Biochemist: The target is a bacterial DUF1643 domain-containing protein: MPEFITKTFNENQTLSTATFSKCFKYRYSLTKKFNTGKGKLLFILLNPSKATEKVYDATIIRCEKRSKLLAYKQFRVCNLFAFRSTKPTELKKVSNPVGSLNNMFLKTSIKWSDKIICSWGRFGTLHKRDVEVIQIIKKYRTPVFHLGLTKNNQPKHLLYISYNKILTKWL

The starting minibinder is: DEIDALFARLEKVQKKLFENNTEIYDDQFEKIVEKVFKNNPELKKQYEELEKKMDKVDEDELEKFEDELDKLQVIWLKELLEILE

A model of the two together, with the target as the first chain:
Amino acid sequence: MPEFITKTFNENQTLSTATFSKCFKYRYSLTKKFNTGKGKLLFILLNPSKATEKVYDATIIRCEKRSKLLAYKQFRVCNLFAFRSTKPTELKKVSNPVGSLNNMFLKTSIKWSDKIICSWGRFGTLHKRDVEVIQIIKKYRTPVFHLGLTKNNQPKHLLYISYNKILTKWL
Amino acid sequence: DEIDALFARLEKVQKKLFENNTEIYDDQFEKIVEKVFKNNPELKKQYEELEKKMDKVDEDELEKFEDELDKLQVIWLKELLEILE
């Protein structure tokens, strides 16, 4: 038996597949597939939100719209930390915010993707997780981009970045 | 909302382009952005001014710019659709 749980749900002709830990405290990936478009886009963010399951996940909505604007067939979200929380500061209080399977899902998703957009924000330096994930990314040839860098050289979170912002090659 | 309606129109345009073997690729995205801003340089200036304001605040303060950003996005998406339709 796999040590993760897969949930599938439909939303306006979009097939969504999410993978969680058995305890549901972690979400390792979320994939959305559309009826049109081409290619596979991977977003690597900080951590999944807890409060936005099926109601209001503004970050996922913006990932979806950006993916459609670029004419991708599907996108996936993975995270530096798989622990589900509403605020990034809560990650400091968790003993294992990464999640035991998160590196495996990052590796398989990087291989799966045609392009990577990193958008995890200034808190990416927590536990030096940015360094760890950058080393994983560098093992693969998938081209990596960001939508701007914070003052501490972390890829900006996409929530308030305009849809016309040009991707900048990174790494 | 209005942005959602504009994205629904975009999806219809992109579907027709695929059916005619015409595609919008992300490697051509920069050229499309440049064309919209060439046609509307005041919009480009407004985006640049908004970005300057947003760069001066912490990430947790960006929400206050959401309405202003959305207004510019509506204009940009309408002009994008005029090019594609």

Structural biologist: Every structure and outcome here is a computed prediction, with nothing measured in a lab.

Biochemist: The first trial is D26E/Y47A/L62Q/W76F. On the target, what do the original residues touch, and what happens?

Structural biologist: Binder Asp26 pairs with target Lys115, Leu62 meets target Tyr160, and both aromatics touch target Asn164. Predicted binding is about the same, so the start remains our baseline. Glu26 keeps the salt bridge, while Ala47 loses a hydrogen bond that seems dispensable.

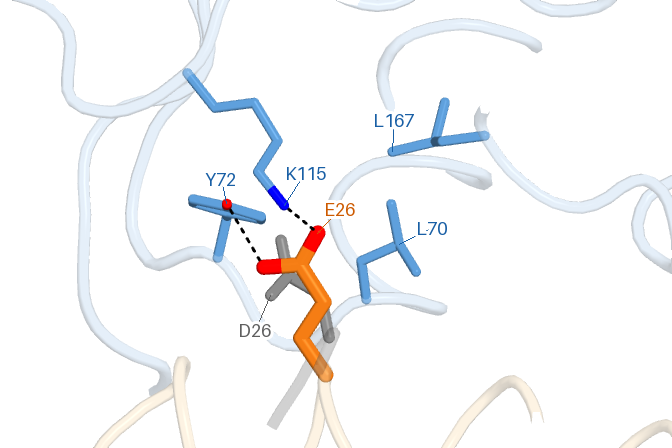
D26E beside target Tyr72 and Lys115, with the old side chain gray, the new orange and target residues blue. Dashes in these pictures mark polar contacts in a single prediction; a bond that most other predictions lack is treated as absent in the text.

Biochemist: What about F18A/E19S/E30K/E63K? Binder Phe18 rests against target Gly37.

Structural biologist: Predicted binding hardly moves, and the baseline stays. Ala18 loses that contact, while the lysines still reach target Ile166 and Tyr160, suggesting those contacts need no particular charge.

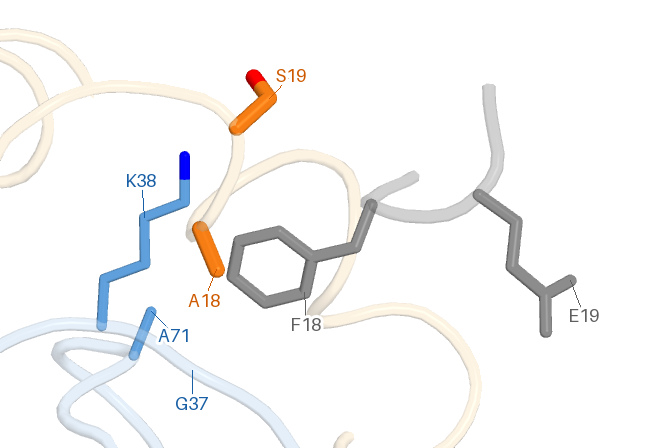
F18A/E19S near target Gly37, Lys38 and Ala71, with the old binder overlaid on the new pose.

Biochemist: And I3L/D26E/Q73D/W76F? Binder Ile3 touches target Lys65, and Gln73 lies against target Ser162 and Tyr163.

Structural biologist: This is predicted to strengthen binding and becomes the baseline. Asp73 adds a salt bridge to target Arg62 and a hydrogen bond to the target's Tyr163 backbone. That pairing plausibly helps, though no substitution is tested alone.

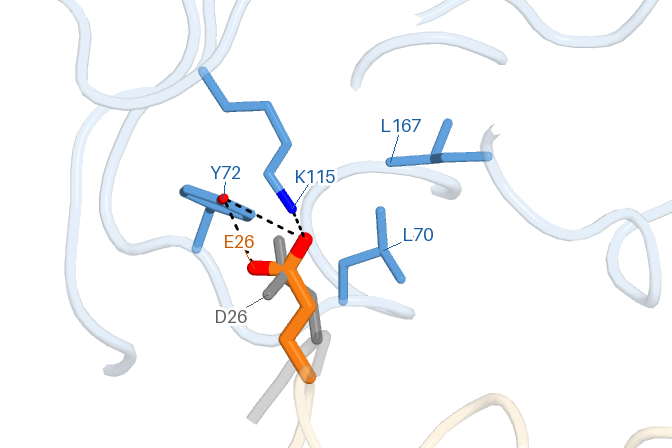
D26E with target Leu70, Tyr72 and Lys115.

Biochemist: Next is L3K/L10F/F18W/V33D. Binder Leu10 contacts target Leu69, and Val33 contacts target Ile166.

Structural biologist: The set is predicted to weaken binding greatly. Lys3 approaches target Arg62, and Asp33 puts a carboxylate against the hydrophobic Ile166. Charge repulsion and the cost of shedding water may both contribute.

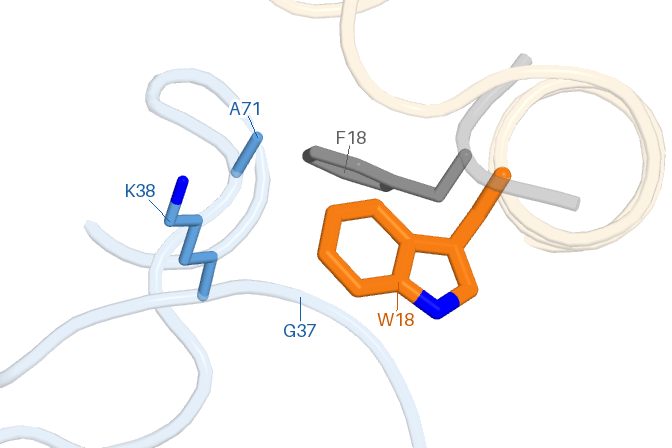
F18W near target Gly37, Lys38 and Ala71.

Biochemist: How does F7H/Q14L/F18L/E30D fare? Binder Phe7 nestles among target Lys65, Leu69 and Tyr163, while Gln14 hydrogen-bonds to the target backbone.

Structural biologist: Much weaker binding is predicted. The binder shifts, bringing both new leucines onto target Ile61 and taking His7 out of that site. Losing the phenyl ring and the hydrogen bonds may unseat the first helix.

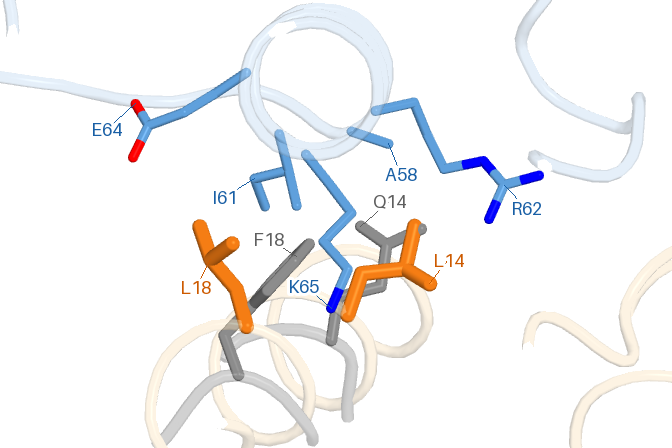
Q14L/F18L near target Ala58 and Ile61, with the old binder overlaid on the new pose.

Biochemist: Then F7Y/Y25S/F29N/Y47Q? Binder Tyr25 and Phe29 together cover target Leu69, Leu70, Ala71 and Ile166.

Structural biologist: These are predicted to weaken binding sharply. No reliable pose emerges, so new contacts can't be read. Small polar side chains probably cover that hydrophobic patch poorly.

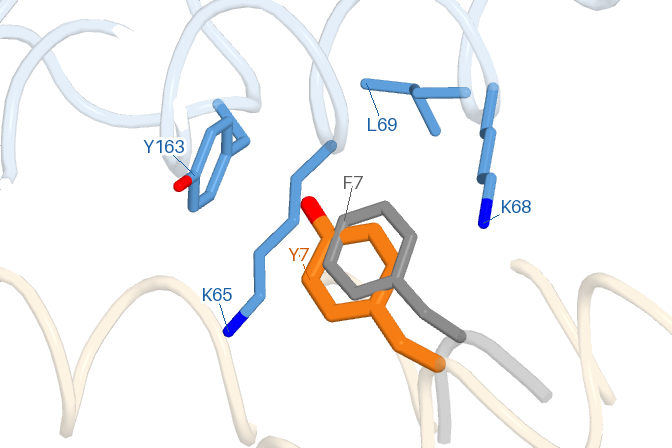
F7Y with target Lys65, Leu69 and Tyr163.

Biochemist: What of F37S/D55E/L77T/L80V? Binder Phe37 touches target Asn164, and Asp55 pairs with target Lys156.

Structural biologist: Modelled binding is essentially unchanged, so the baseline holds. Glu55 preserves the salt bridge, and the contact lost at Ser37 appears to matter little.

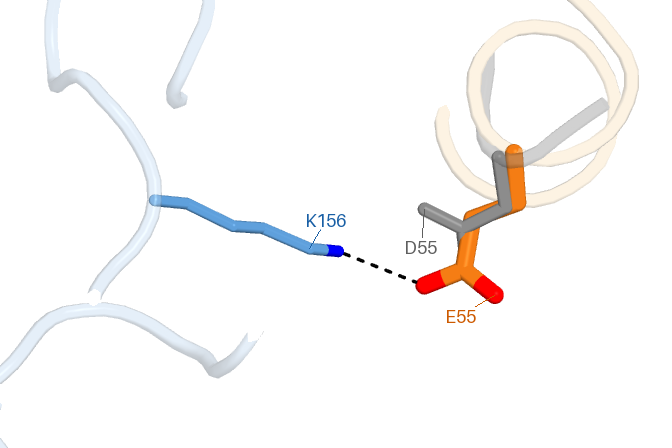
D55E beside target Lys156.

Biochemist: Consider F7D/F29Y/F37W/E59D, where binder Glu59 starts against target Gly121 and Arg122.

Structural biologist: That is predicted to weaken binding. Asp7 and Asp59 form salt bridges with target Lys65 and Arg122, and Tyr29 hydrogen-bonds to the target's Tyr163 backbone. These gains apparently cannot replace the packing of Phe7.

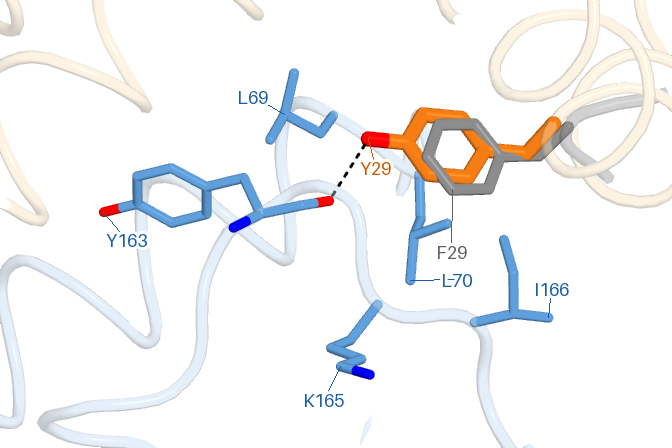
F29Y among target Leu69, Leu70, Tyr163 and Ile166.

Biochemist: And F7W/V33Q/L69M/D73Q? The binder's own Leu69 lies on target Tyr160 and Ser162, and Asp73 pairs with target Arg62.

Structural biologist: Predicted binding weakens drastically, with no trustworthy pose to inspect. Tryptophan may be too bulky at position 7, and glutamine lacks the charge for that salt bridge.

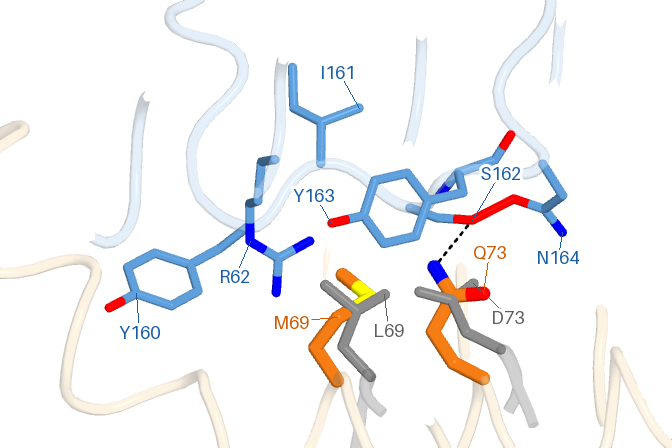
D73Q/L69M near target Arg62, Tyr160, Ser162 and Tyr163.

Biochemist: What happens with F7L/F18Q/F29Y/E59P? Binder Phe18 touches target Gly37 and Ala71.

Structural biologist: The combination is predicted to weaken binding. Leu7 keeps target Lys65 and Leu69 but misses Tyr163, Gln18 only grazes the surface, and Pro59 loses a hydrogen bond to the target backbone. Thinner packing is a possible cause.

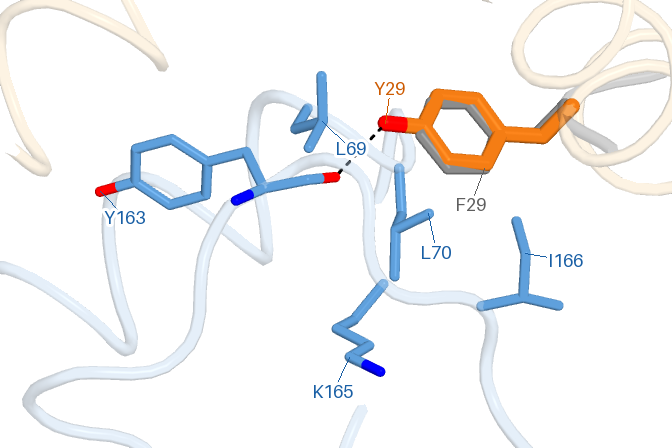
F29Y beside target Leu69, Tyr163 and Ile166.

Biochemist: Now F29L/V33I/Y47M/L62Q. Binder Phe29 spans target Leu69, Leu70 and Ile166.

Structural biologist: Binding is predicted to stay level, and the baseline is kept. Leu29 retains only target Leu69, so a smaller hydrophobic residue seems tolerable, at least in this company.

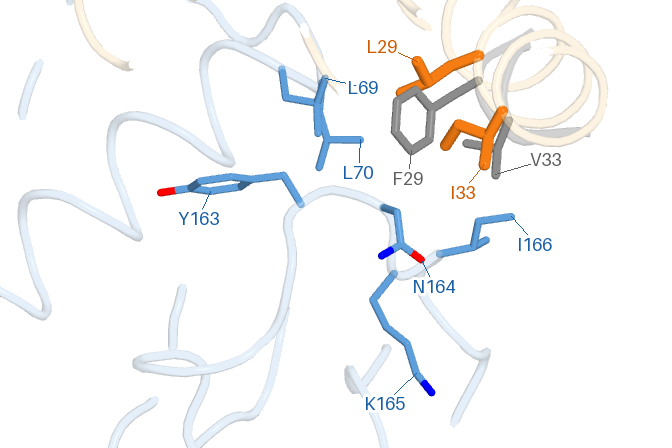
F29L/V33I near target Leu69, Leu70 and Ile166.

Biochemist: How about F7H/L10M/F18N/D73N? Binder Phe7 and Leu10 both contact target Leu69.

Structural biologist: The prediction is far weaker binding. His7 keeps only target Lys65, Met10 just brushes target Leu69, and neutral Asn73 loses the salt bridge. Both packing and charge pairing probably suffer.

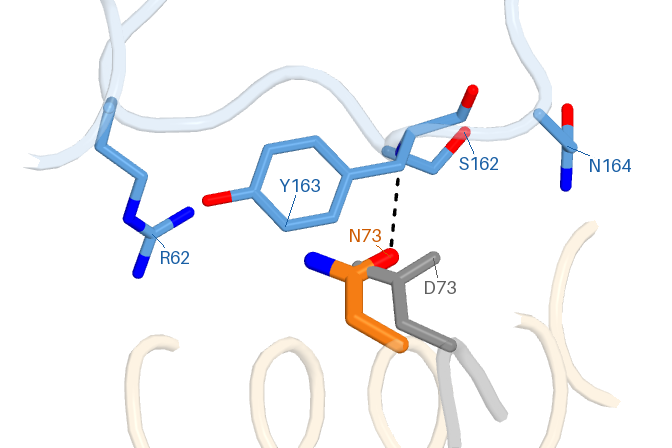
D73N with target Arg62, Ser162 and Tyr163.

Biochemist: Next comes N20G/Y47A/L50Y/L62Q. Binder Tyr47 touches target Ser162 and Asn164, while Asn20 and Leu50 of the binder make no lasting contact.

Structural biologist: Together they are predicted to strengthen binding, giving a new baseline. Tyr50 hydrogen-bonds to the target's Tyr160 backbone, and binder Glu51 settles against target Lys165. Y47A and L62Q appeared in the neutral first trial, which hints at Tyr50, although Gly20 in the binder's loop could also contribute.

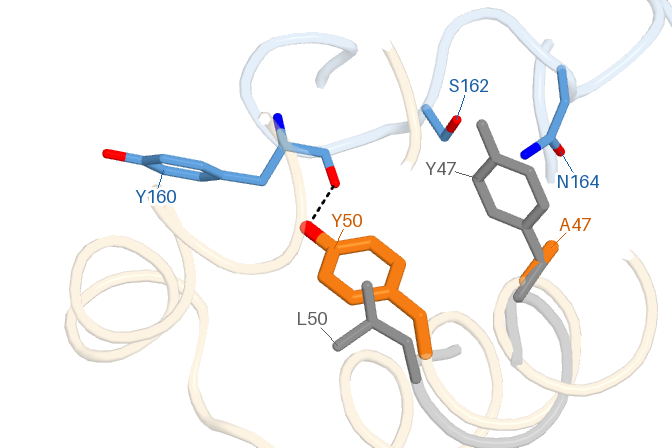
Y47A/L50Y near target Tyr160, Ser162 and Asn164.

Biochemist: And F7R/E26G/E51Q/F76Y? Binder Glu26 engages target Tyr72 and Lys115, and Glu51 pairs with target Lys165.

Structural biologist: This trial is predicted to weaken binding severely. Arg7 puts positive charge beside target Lys65, while Gly26 and Gln51 give up their salt bridges. All three seem ill suited to such a lysine-rich surface.

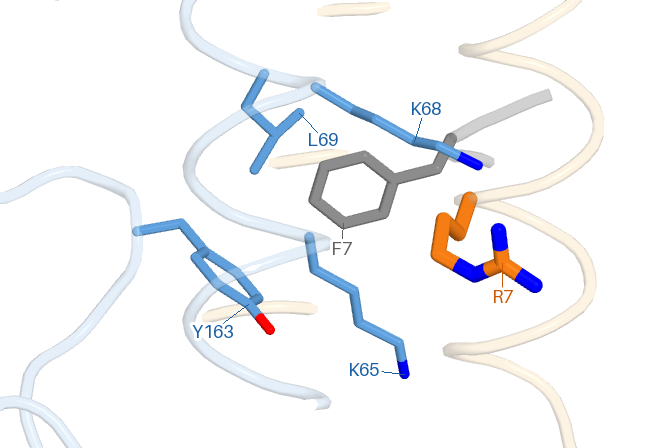
F7R among target Lys65, Lys68, Leu69 and Tyr163.

Biochemist: What about F7L/E26D/A47E/D73E? Binder Ala47 only skims target Asn164, and both acids hold salt bridges.

Structural biologist: Expected binding weakens greatly. Both bridges survive and Glu47 gains hydrogen bonds, but Leu7 touches only target Lys65, and binder Gln14 loses its bond to the target's Lys68 backbone. A loosened first helix may be responsible.

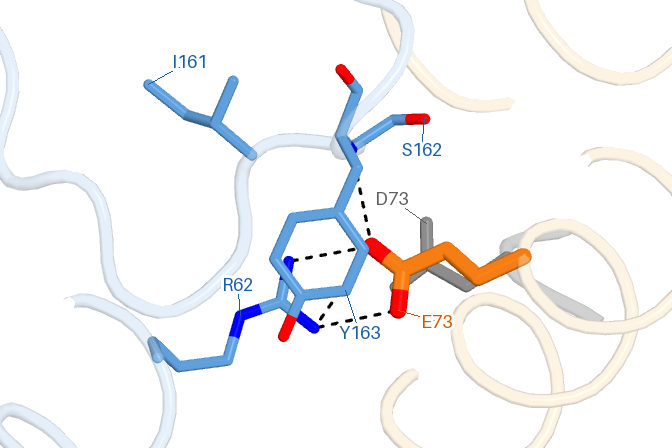
D73E beside target Arg62, Ser162 and Tyr163.

Biochemist: Then Y50I/E59Q/Q62R/E63D? Binder Tyr50 and Glu59 hydrogen-bond to the target backbone at Tyr160 and Arg122.

Structural biologist: Weaker binding is predicted. Both bonds disappear, and Ile50 has no stable contact, though the new arginine still meets target Tyr160. The lost bonds are a likely reason, but their effects can't be separated.

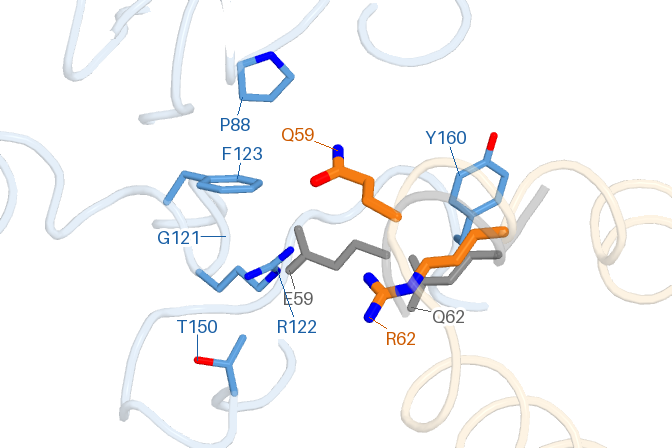
E59Q/Q62R near target Pro88, Arg122 and Tyr160.

Biochemist: And F29M/E30R/E59Q/F76L? Binder Phe29 and Phe76 both lean on target Leu69.

Structural biologist: These substitutions are predicted to weaken binding. Met29 scarcely reaches that leucine, and Leu76 keeps only target Tyr163 and Asn164. Reduced hydrophobic cover may explain it, along with the hydrogen bond lost at Gln59.

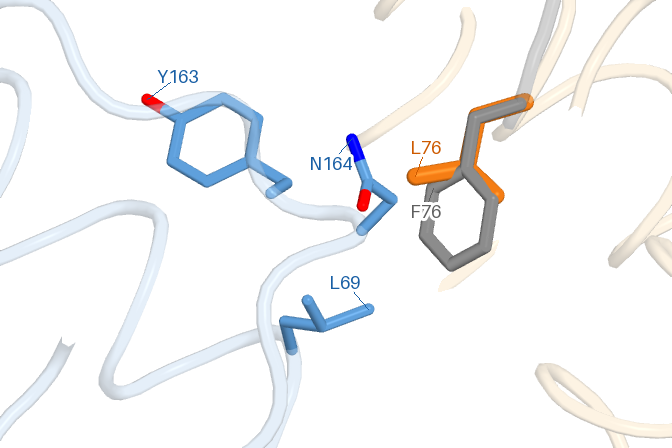
F76L with target Leu69, Tyr163 and Asn164.

Biochemist: Which design comes out best overall?

Structural biologist: The one carrying I3L/D26E/Q73D/W76F and N20G/Y47A/L50Y/L62Q. It has a confidently modelled interface and is predicted to bind more strongly than the start: DELDALFARLEKVQKKLFEGNTEIYEDQFEKIVEKVFKNNPELKKQAEEYEKKMDKVDEDEQEKFEDELDKLDVIFLKELLEILE

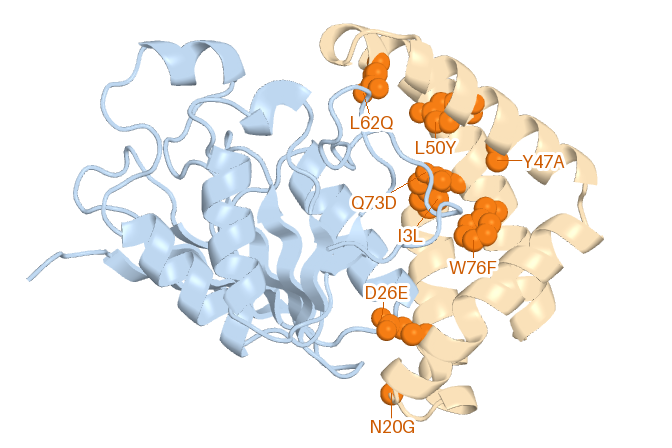
The final complex, with the target pale blue, the binder pale orange and side chains that differ from the start as orange spheres.

Biochemist: So what does this target want from a binder?

Structural biologist: The predictions favor hydrophobic cover over target Leu69, Leu70, Tyr163 and Ile166, supplied by binder Phe7, Leu10, Tyr25, Phe29 and Phe76. Every trial replacing Phe7 weakens predicted binding, although other substitutions always accompany it.

Around that patch, they favor acids facing the target's basic residues: binder Asp73 with target Arg62, Glu26 with target Lys115, Glu51 with target Lys165, and either acid at position 55 with target Lys156. They also favor hydrogen bonds to the target backbone from binder Gln14, Tyr50 and Glu59. Binder positions 18, 37 and 47 appear to tolerate small side chains.

The things to avoid, inferred from grouped substitutions, are positive charge near target Arg62 or Lys65, a neutral amide in place of binder Asp73, and small polar or charged residues in place of the hydrophobic cover.